Editing an antibody Fv against Escherichia coli copper resistance protein C

The target is copper resistance protein C from Escherichia coli: HPELKSSVPQADSAVAAPEKIQLNFSENLTVKFSGAKLTMTGMKGMSSHSPMPVAAKVAPGADPKSMVIIPREPLPAGTYRVDWRAVSSDTHPITGNYTFTVK

The starting Fv is: VH: QVQLVQSGAEVKKPGASVKVSCKASGYTFTSYYINWVRQATGQGLEWMGWMDPGDGETGYAQKFQGRVTMTRNTSISTAYMELSSLRSEDTAVYYCARLPSPLSPPLWDEETVWGQGTTVTVSS VL: QSVLTQPPSVSAAPGQKVTISCSGSSSDSGGMLAYWYQQLPGTAPKLLIYSNNERPSGIPDRFSGSKSGTSATLGITGLQTGDEADYYCGTIDTSVDDSYVFGGGTKLTVL

A model of the two together, with the target as the first chain:
């Protein structure tokens, strides 16, 4: 089963607005059945915030074990959740999630 | 609610073109591919192609390459499928749908939706 | 022949069970996820099973899916007259361009 090995931005990190979000897995992906979605879960200076889907495209990474999320517009400062789905040759989908912050 | 609402039935003569519209509501139109699928009376589903509303990129089934054009107008959240050089074999119900697409966000059960269908009749 | 082969029809009595097969034509089909759609007469298709064996919300558990190698199977138990419909398997073909493939469809008759 594929495992998320690392991401850029890293889980729980605070970074400048990235142009892309990279997910690196333990094994080669069947990217056509894999994917991710990006949700803004909080805005800077607000005590609560309804989750807002972020328009993005998912593409293969340069490495066959990776995929990238490409936001269609620059990410404003706030907290973000990545929900991902990875499928490898065994066709069993594995899902996970993590968060990061844009300063 | 997430909906895809298509334009009304069309009657065309051989050699003409038809353009079917598909208006999306209840979600971010540019985040998900629109697919077009047709079905002749008493026949199976036939995939025609996909269109990415975010940038207008398309991928067409080989059978329709050269005759089909899929476009969109993002300001009104509407996708279009135009089929030219119509023949009687093109008589079918045409559907727009959000289906699993290459490199689109993963298909969760609530993310699949079909339009109601548009009947196109080609007769001489 | 389509890449995904289904029997053209199946039938069974109310309360019984039926299975519908979907066979791929190449070894690449073994790496693909199967989707099943129900099409009631006069309506658009409806997603019934995704990712081989998962049910969307609102689909009763008497509908089940499985996949072994290049073959997928839809199972329907406790047949009802309202299950009379056309059933299609589908997938994304990973061996060629970014294309969808539907099976030819199976007409279920509940006698």

Every structure and binding outcome here is a computational prediction, and none comes from an experiment.

The first design changes VH Ser104 to Thr in CDR-H3 (numbering runs sequentially along each chain), adding a methyl group beside the hydroxyl. The starting Fv has no reliable placement on the target, so the serine's contacts are unknown. The result is a predicted loss. The placement stays uncertain, leaving no structural explanation, and the starting Fv remains the parent sequence.

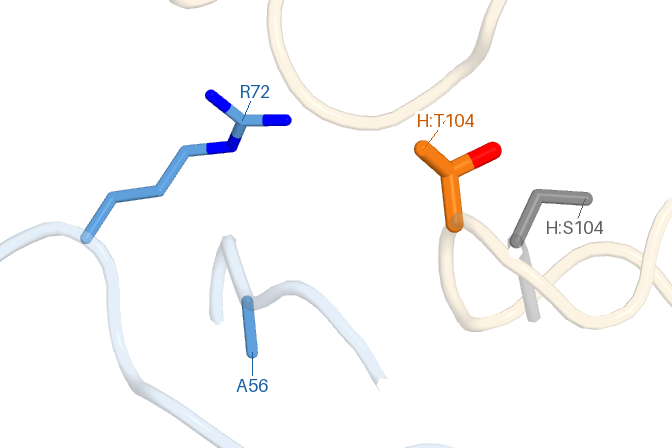
VH Ser104 to Thr, with the old side chain in gray, the new one in orange, and target Ala56 and Arg72 in blue. Dashes in these pictures mark polar contacts in a single prediction; the description keeps to bonds found in a majority of the models.

VH Pro106 to Arg replaces a rigid CDR-H3 residue, whose partners are also unknown, with a flexible cation. This design is less likely to bind, by the model. Proline may help shape the loop, but there is no dependable complex to check that against.

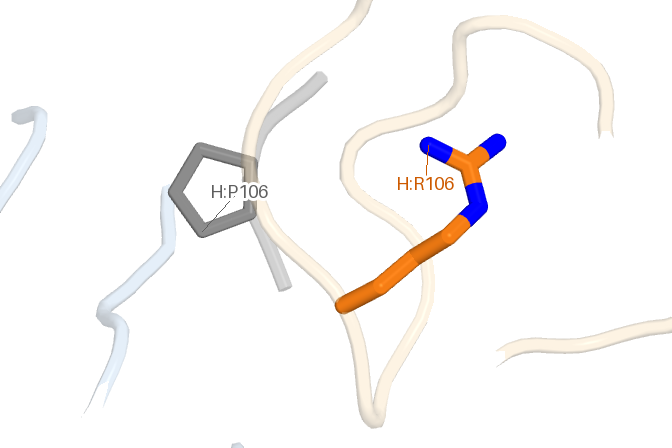
VH Pro106 to Arg, with the old binder laid onto the new pose and no target residue close enough to draw.

In CDR-L3, VL Asp93 to Tyr trades an acid with no assignable contacts for an aromatic ring. Predicted binding is about the same. The Fv still does not settle on a site, and the edit is dropped.

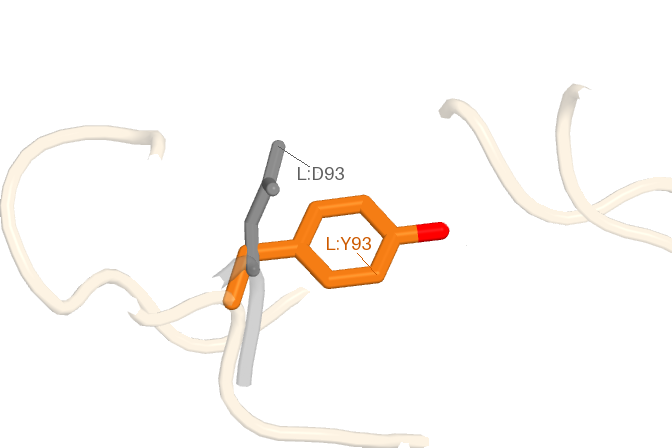
VL Asp93 to Tyr, with no target residue within drawing range.

VH Asp52 to Glu lengthens a CDR-H2 acid by a methylene, again without known partners. The modelled interaction gets weaker. Since the charge is unchanged, reach or local geometry may matter, though neither complex is clear enough to show how.

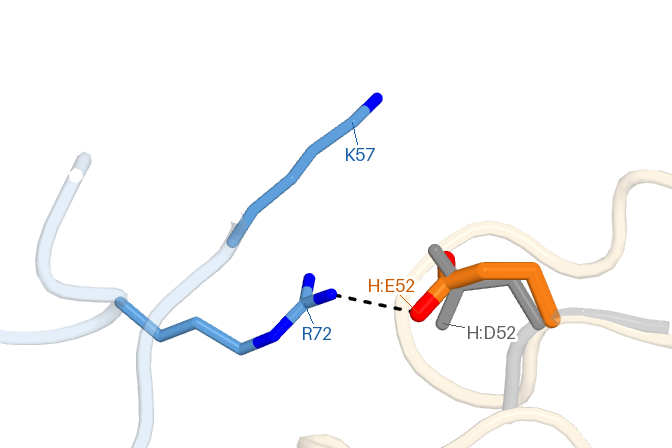
VH Asp52 to Glu, with target Lys57 and Arg72.

VL Asp98 to Glu makes the same extension in CDR-L3, where the contacts are equally unclear. It gives a poorer predicted binder, with no trustworthy pose to explain why.

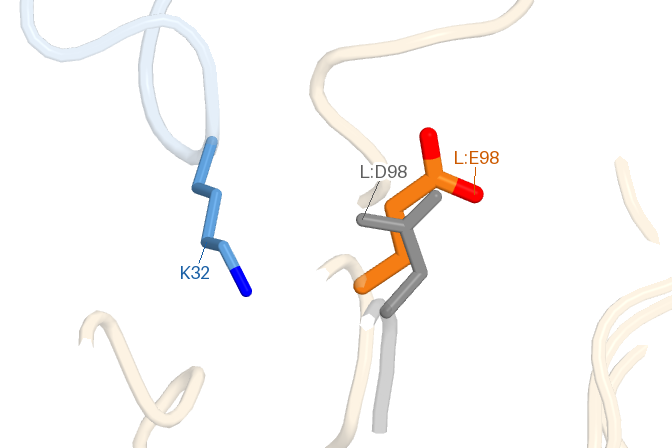
VL Asp98 to Glu, with target Lys32.

VH Thr28 to Asp puts a negative charge in CDR-H1, at a position with no established target contact. The prediction hardly moves. Placement remains unresolved, and the parent sequence keeps threonine.

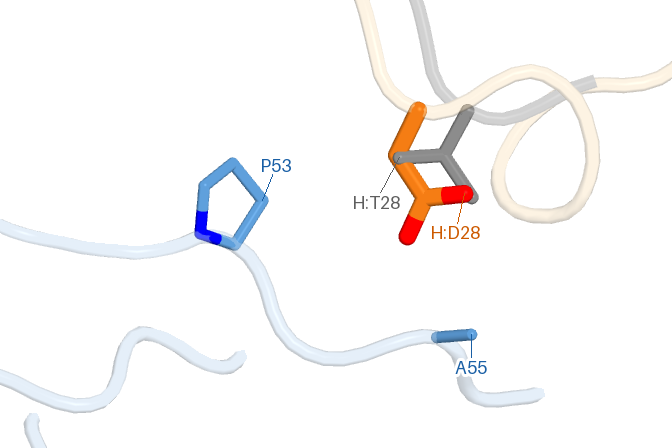
VH Thr28 to Asp, with target Pro53 and Ala55.

VL Met32 to Leu swaps a flexible CDR-L1 hydrophobe, its partners undetermined, for a branched one. The edit is predicted to impair binding. No reliable contacts emerge to account for this, and methionine stays.

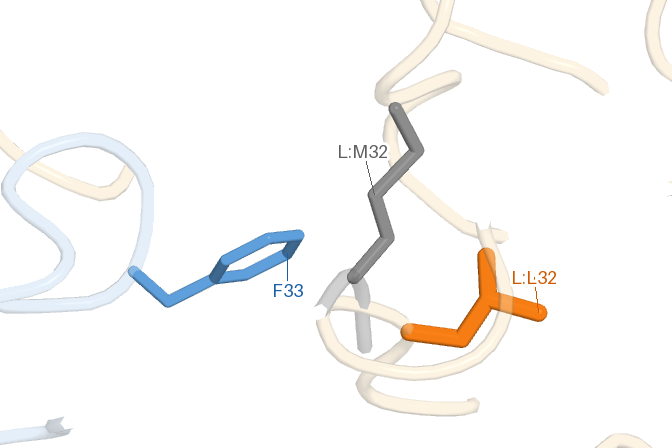
VL Met32 to Leu, with target Phe33.

VH Ser101 to Phe replaces a small polar CDR-H3 residue of unknown contacts with a large ring. This is a predicted gain, and the design becomes the parent sequence. The Fv can now be placed on the target, yet VH Phe101 makes no consistent contact with it. Direct packing therefore does not explain the gain; an effect on loop conformation is possible.

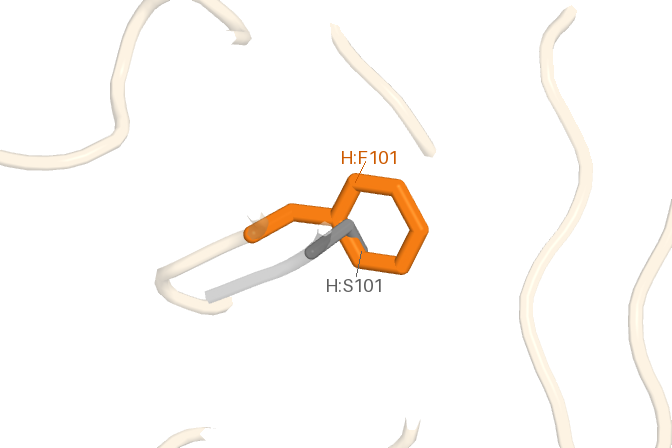
VH Ser101 to Phe, with no target residue near enough to show.

VH Gly54 to Asp adds an acid in CDR-H2, where the glycine only grazes target Arg72. The design is probably a poorer predicted binder and is not kept. The aspartate forms a salt bridge with target Arg72 and rests against target Lys57, while the Fv shifts. VH Thr28 now meets target Ala55, and VH Thr30 hydrogen bonds to target Lys57 and Arg72. However, the salt bridges from VH Asp52 to target Arg72 and from VH Glu57 to target Lys57 disappear, as does the packing of VH Pro102 against target Lys32. The extra acid may compete for basic residues that already have partners.

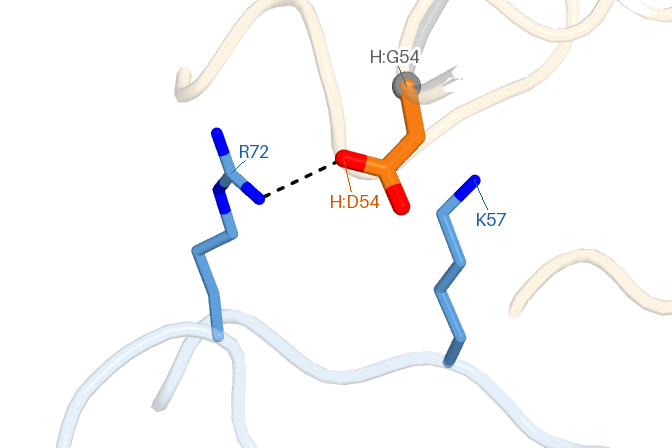
VH Gly54 to Asp, with target Lys57 and Arg72 and the old binder laid onto the new pose.

VH Leu107 to Ala trims a CDR-H3 side chain that lies against target Ser34. Predicted binding is essentially unchanged, so leucine stays. Alanine only brushes target Ser34, Gly35 and Arg85, but salt bridges appear from VH Asp109 to target Arg85 and from VH Glu111 to target Lys37. These may offset the lost packing.

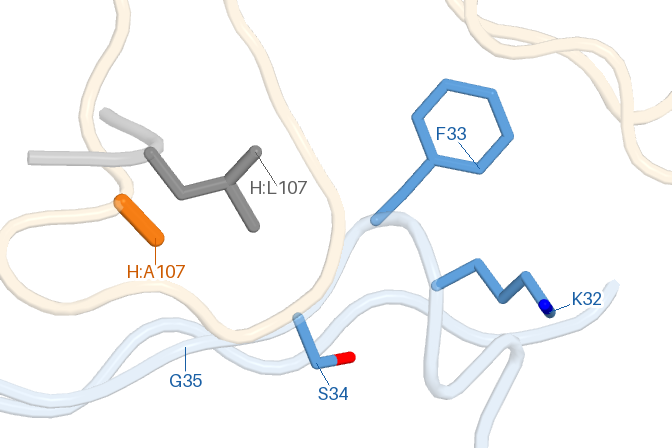
VH Leu107 to Ala, with target Lys32, Phe33, Ser34 and Gly35.

VH Pro102 to Trp alters a CDR-H3 residue that sits against target Lys32. The modelled interaction gets stronger, and the edit joins VH Phe101 in the parent sequence. In a shifted pose, tryptophan packs against target Ala36 and Lys37, and its backbone hydrogen bonds to that of Ala36. VH Phe101 now reaches target Arg72, VH Ser104 meets target Lys32, and VH Glu111 pairs with target Lys37, while VH Leu103 leaves target Val31, Val58 and Pro60. The ring probably helps by covering the strand and the aliphatic stem of the lysine. Removing proline also frees a backbone NH and relaxes the chain, which may ease pairing with that strand.

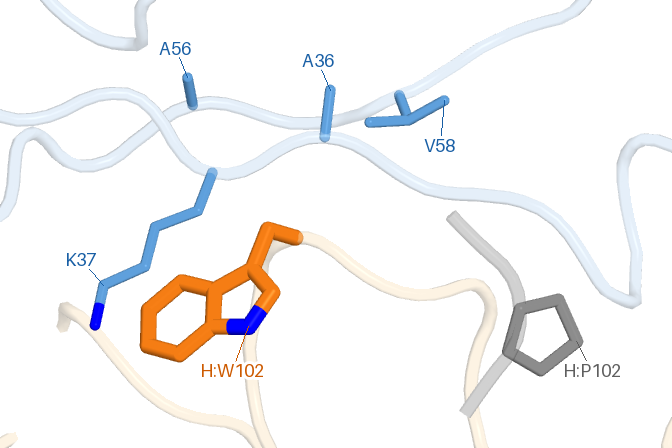
VH Pro102 to Trp, with target Ala36, Lys37, Ala56 and Val58 and the old binder laid onto the new pose.

VH Trp102 to Tyr puts a smaller aromatic at this contact with target Ala36 and Lys37. By the model, the design is about as likely to bind, and tryptophan is retained. Tyrosine preserves both the packing and the backbone hydrogen bond. VH Asp55 gains a salt bridge to target Arg72, while VL Ser51 loses its hydrogen bond to target Arg85. Either ring appears to suit the site.

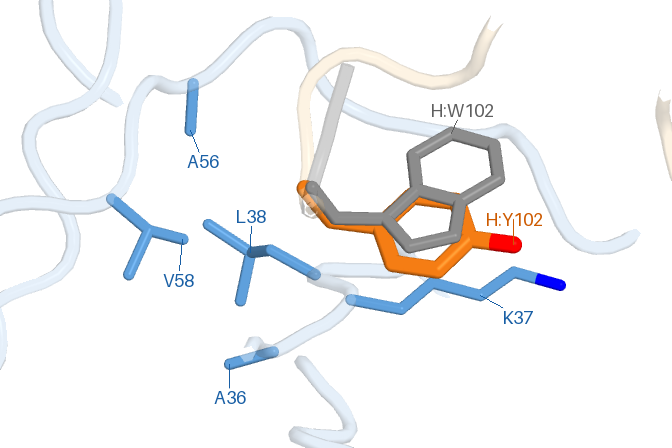
VH Trp102 to Tyr, with target Ala36, Lys37, Leu38, Ala56 and Val58.

VL Thr94 to Leu changes a CDR-L3 residue that touches target Phe33. The edit is predicted to improve binding and is carried forward. Leucine keeps that contact and extends to target Thr30 and Lys32. Its longer, nonpolar side chain likely covers more of the patch formed by the phenyl ring and the neighboring side-chain carbons.

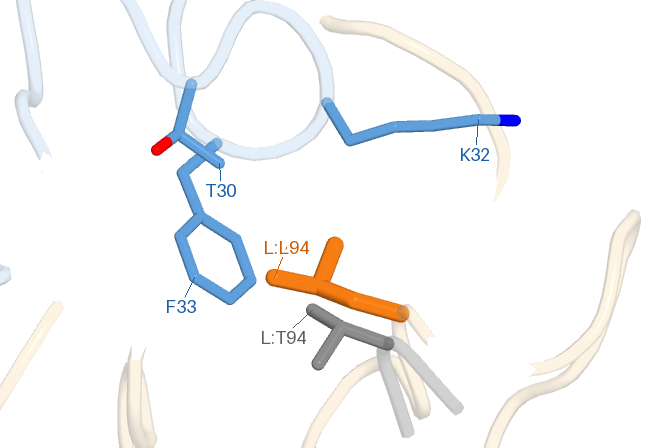
VL Thr94 to Leu, with target Thr30, Lys32 and Phe33.

VH Phe101 to Gln substitutes a polar amide for a ring that by now rests on target Ala55, Ala56 and Arg72. There is no clear predicted gain or loss, and phenylalanine stays. Glutamine only skims target Ala56 and Arg72. Meanwhile VH Asp55 pairs with target Arg72 and VH Ser104 hydrogen bonds to the backbone of target Ser34, although VH Glu111 loses its salt bridge to target Lys37. Polar contacts elsewhere seem able to compensate for the ring's packing.

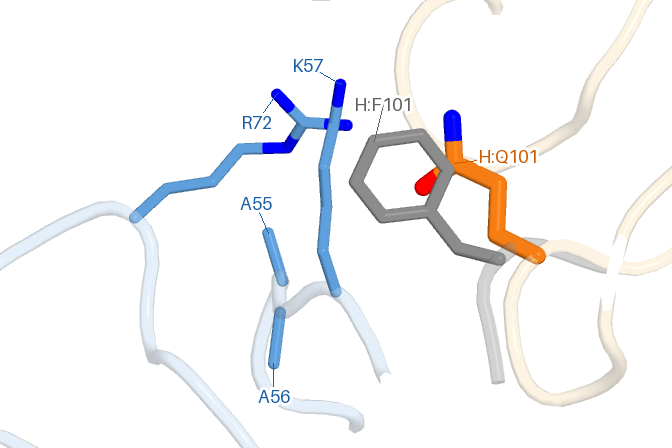
VH Phe101 to Gln, with target Ala55, Ala56, Lys57 and Arg72.

VH Trp102 to Asp places a short acid where the indole covers target Gly35, Ala36, Lys37 and Arg85 and the backbone bonds to Ala36. The outcome is a predicted loss. Aspartate lacks that bond and makes only glancing contact with target Val31, Lys32 and Val58. As the pose shifts, VH Phe101 leaves target Ala55 and Arg72, and VH Ser104 moves its hydrogen bond from the backbone of target Val31 to that of Ala56. New packing of VH Leu103 against target Lys57 and VH Pro105 against target Gly35 apparently cannot compensate. Despite the basic residues nearby, this position seems to need a broad ring more than a complementary charge.

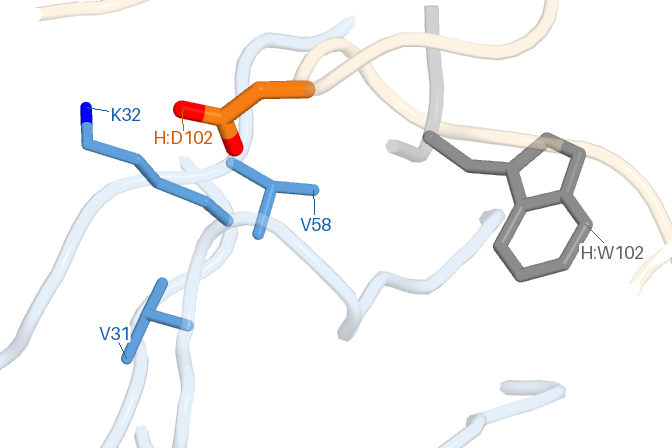
VH Trp102 to Asp, with target Val31, Lys32 and Val58 and the old binder laid onto the new pose.

The best design overall combines VH Ser101 to Phe, VH Pro102 to Trp and VL Thr94 to Leu. It is a far better predicted binder than the starting Fv, with an interface modelled at moderate confidence.

Its sequence is: VH: QVQLVQSGAEVKKPGASVKVSCKASGYTFTSYYINWVRQATGQGLEWMGWMDPGDGETGYAQKFQGRVTMTRNTSISTAYMELSSLRSEDTAVYYCARLPFWLSPPLWDEETVWGQGTTVTVSS VL: QSVLTQPPSVSAAPGQKVTISCSGSSSDSGGMLAYWYQQLPGTAPKLLIYSNNERPSGIPDRFSGSKSGTSATLGITGLQTGDEADYYCGTIDLSVDDSYVFGGGTKLTVL

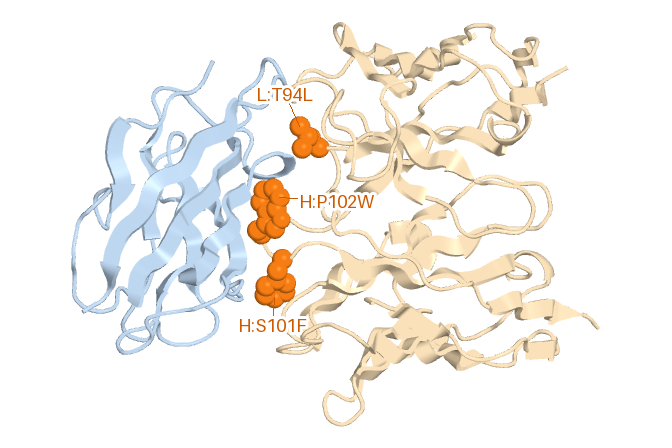
The whole final complex, with the target in pale blue, the binder in pale orange, and VH Phe101, VH Trp102 and VL Leu94 side chains as orange spheres.

Against this target, the predictions favor an aromatic residue, Trp or Tyr, at VH 102, lying over target Ala36 and Lys37 with its backbone bonded to the strand. They also favor leucine at VL 94, which joins VL Leu33 and VH Leu107 around target Phe33. VH 101 is more tolerant: Phe is preferred to Ser, but Gln does about as well once the other edits are present. VH 107 also tolerates Ala in the background where it is tried.

Polar contacts surround this packing. VH Asp52, Asp55 and Glu57 pair with target Lys57, VH Asp52 also with target Arg72, and VH Glu111 with target Lys37. Hydrogen bonds link VH Ser104 to target Val31, VL Ser51 to target Arg85, and VL Met32, Asn52 and Lys67 to target Thr91, though most of these positions are not tested individually.

The predictions argue against adding acids merely because the site is basic: Asp is unfavorable at VH 102 and probably at VH 54. They also disfavor Pro at VH 102 and, in the starting Fv, Arg at VH 106 and even the conservative edits tried at VH 52, VH 104, VL 32 and VL 98.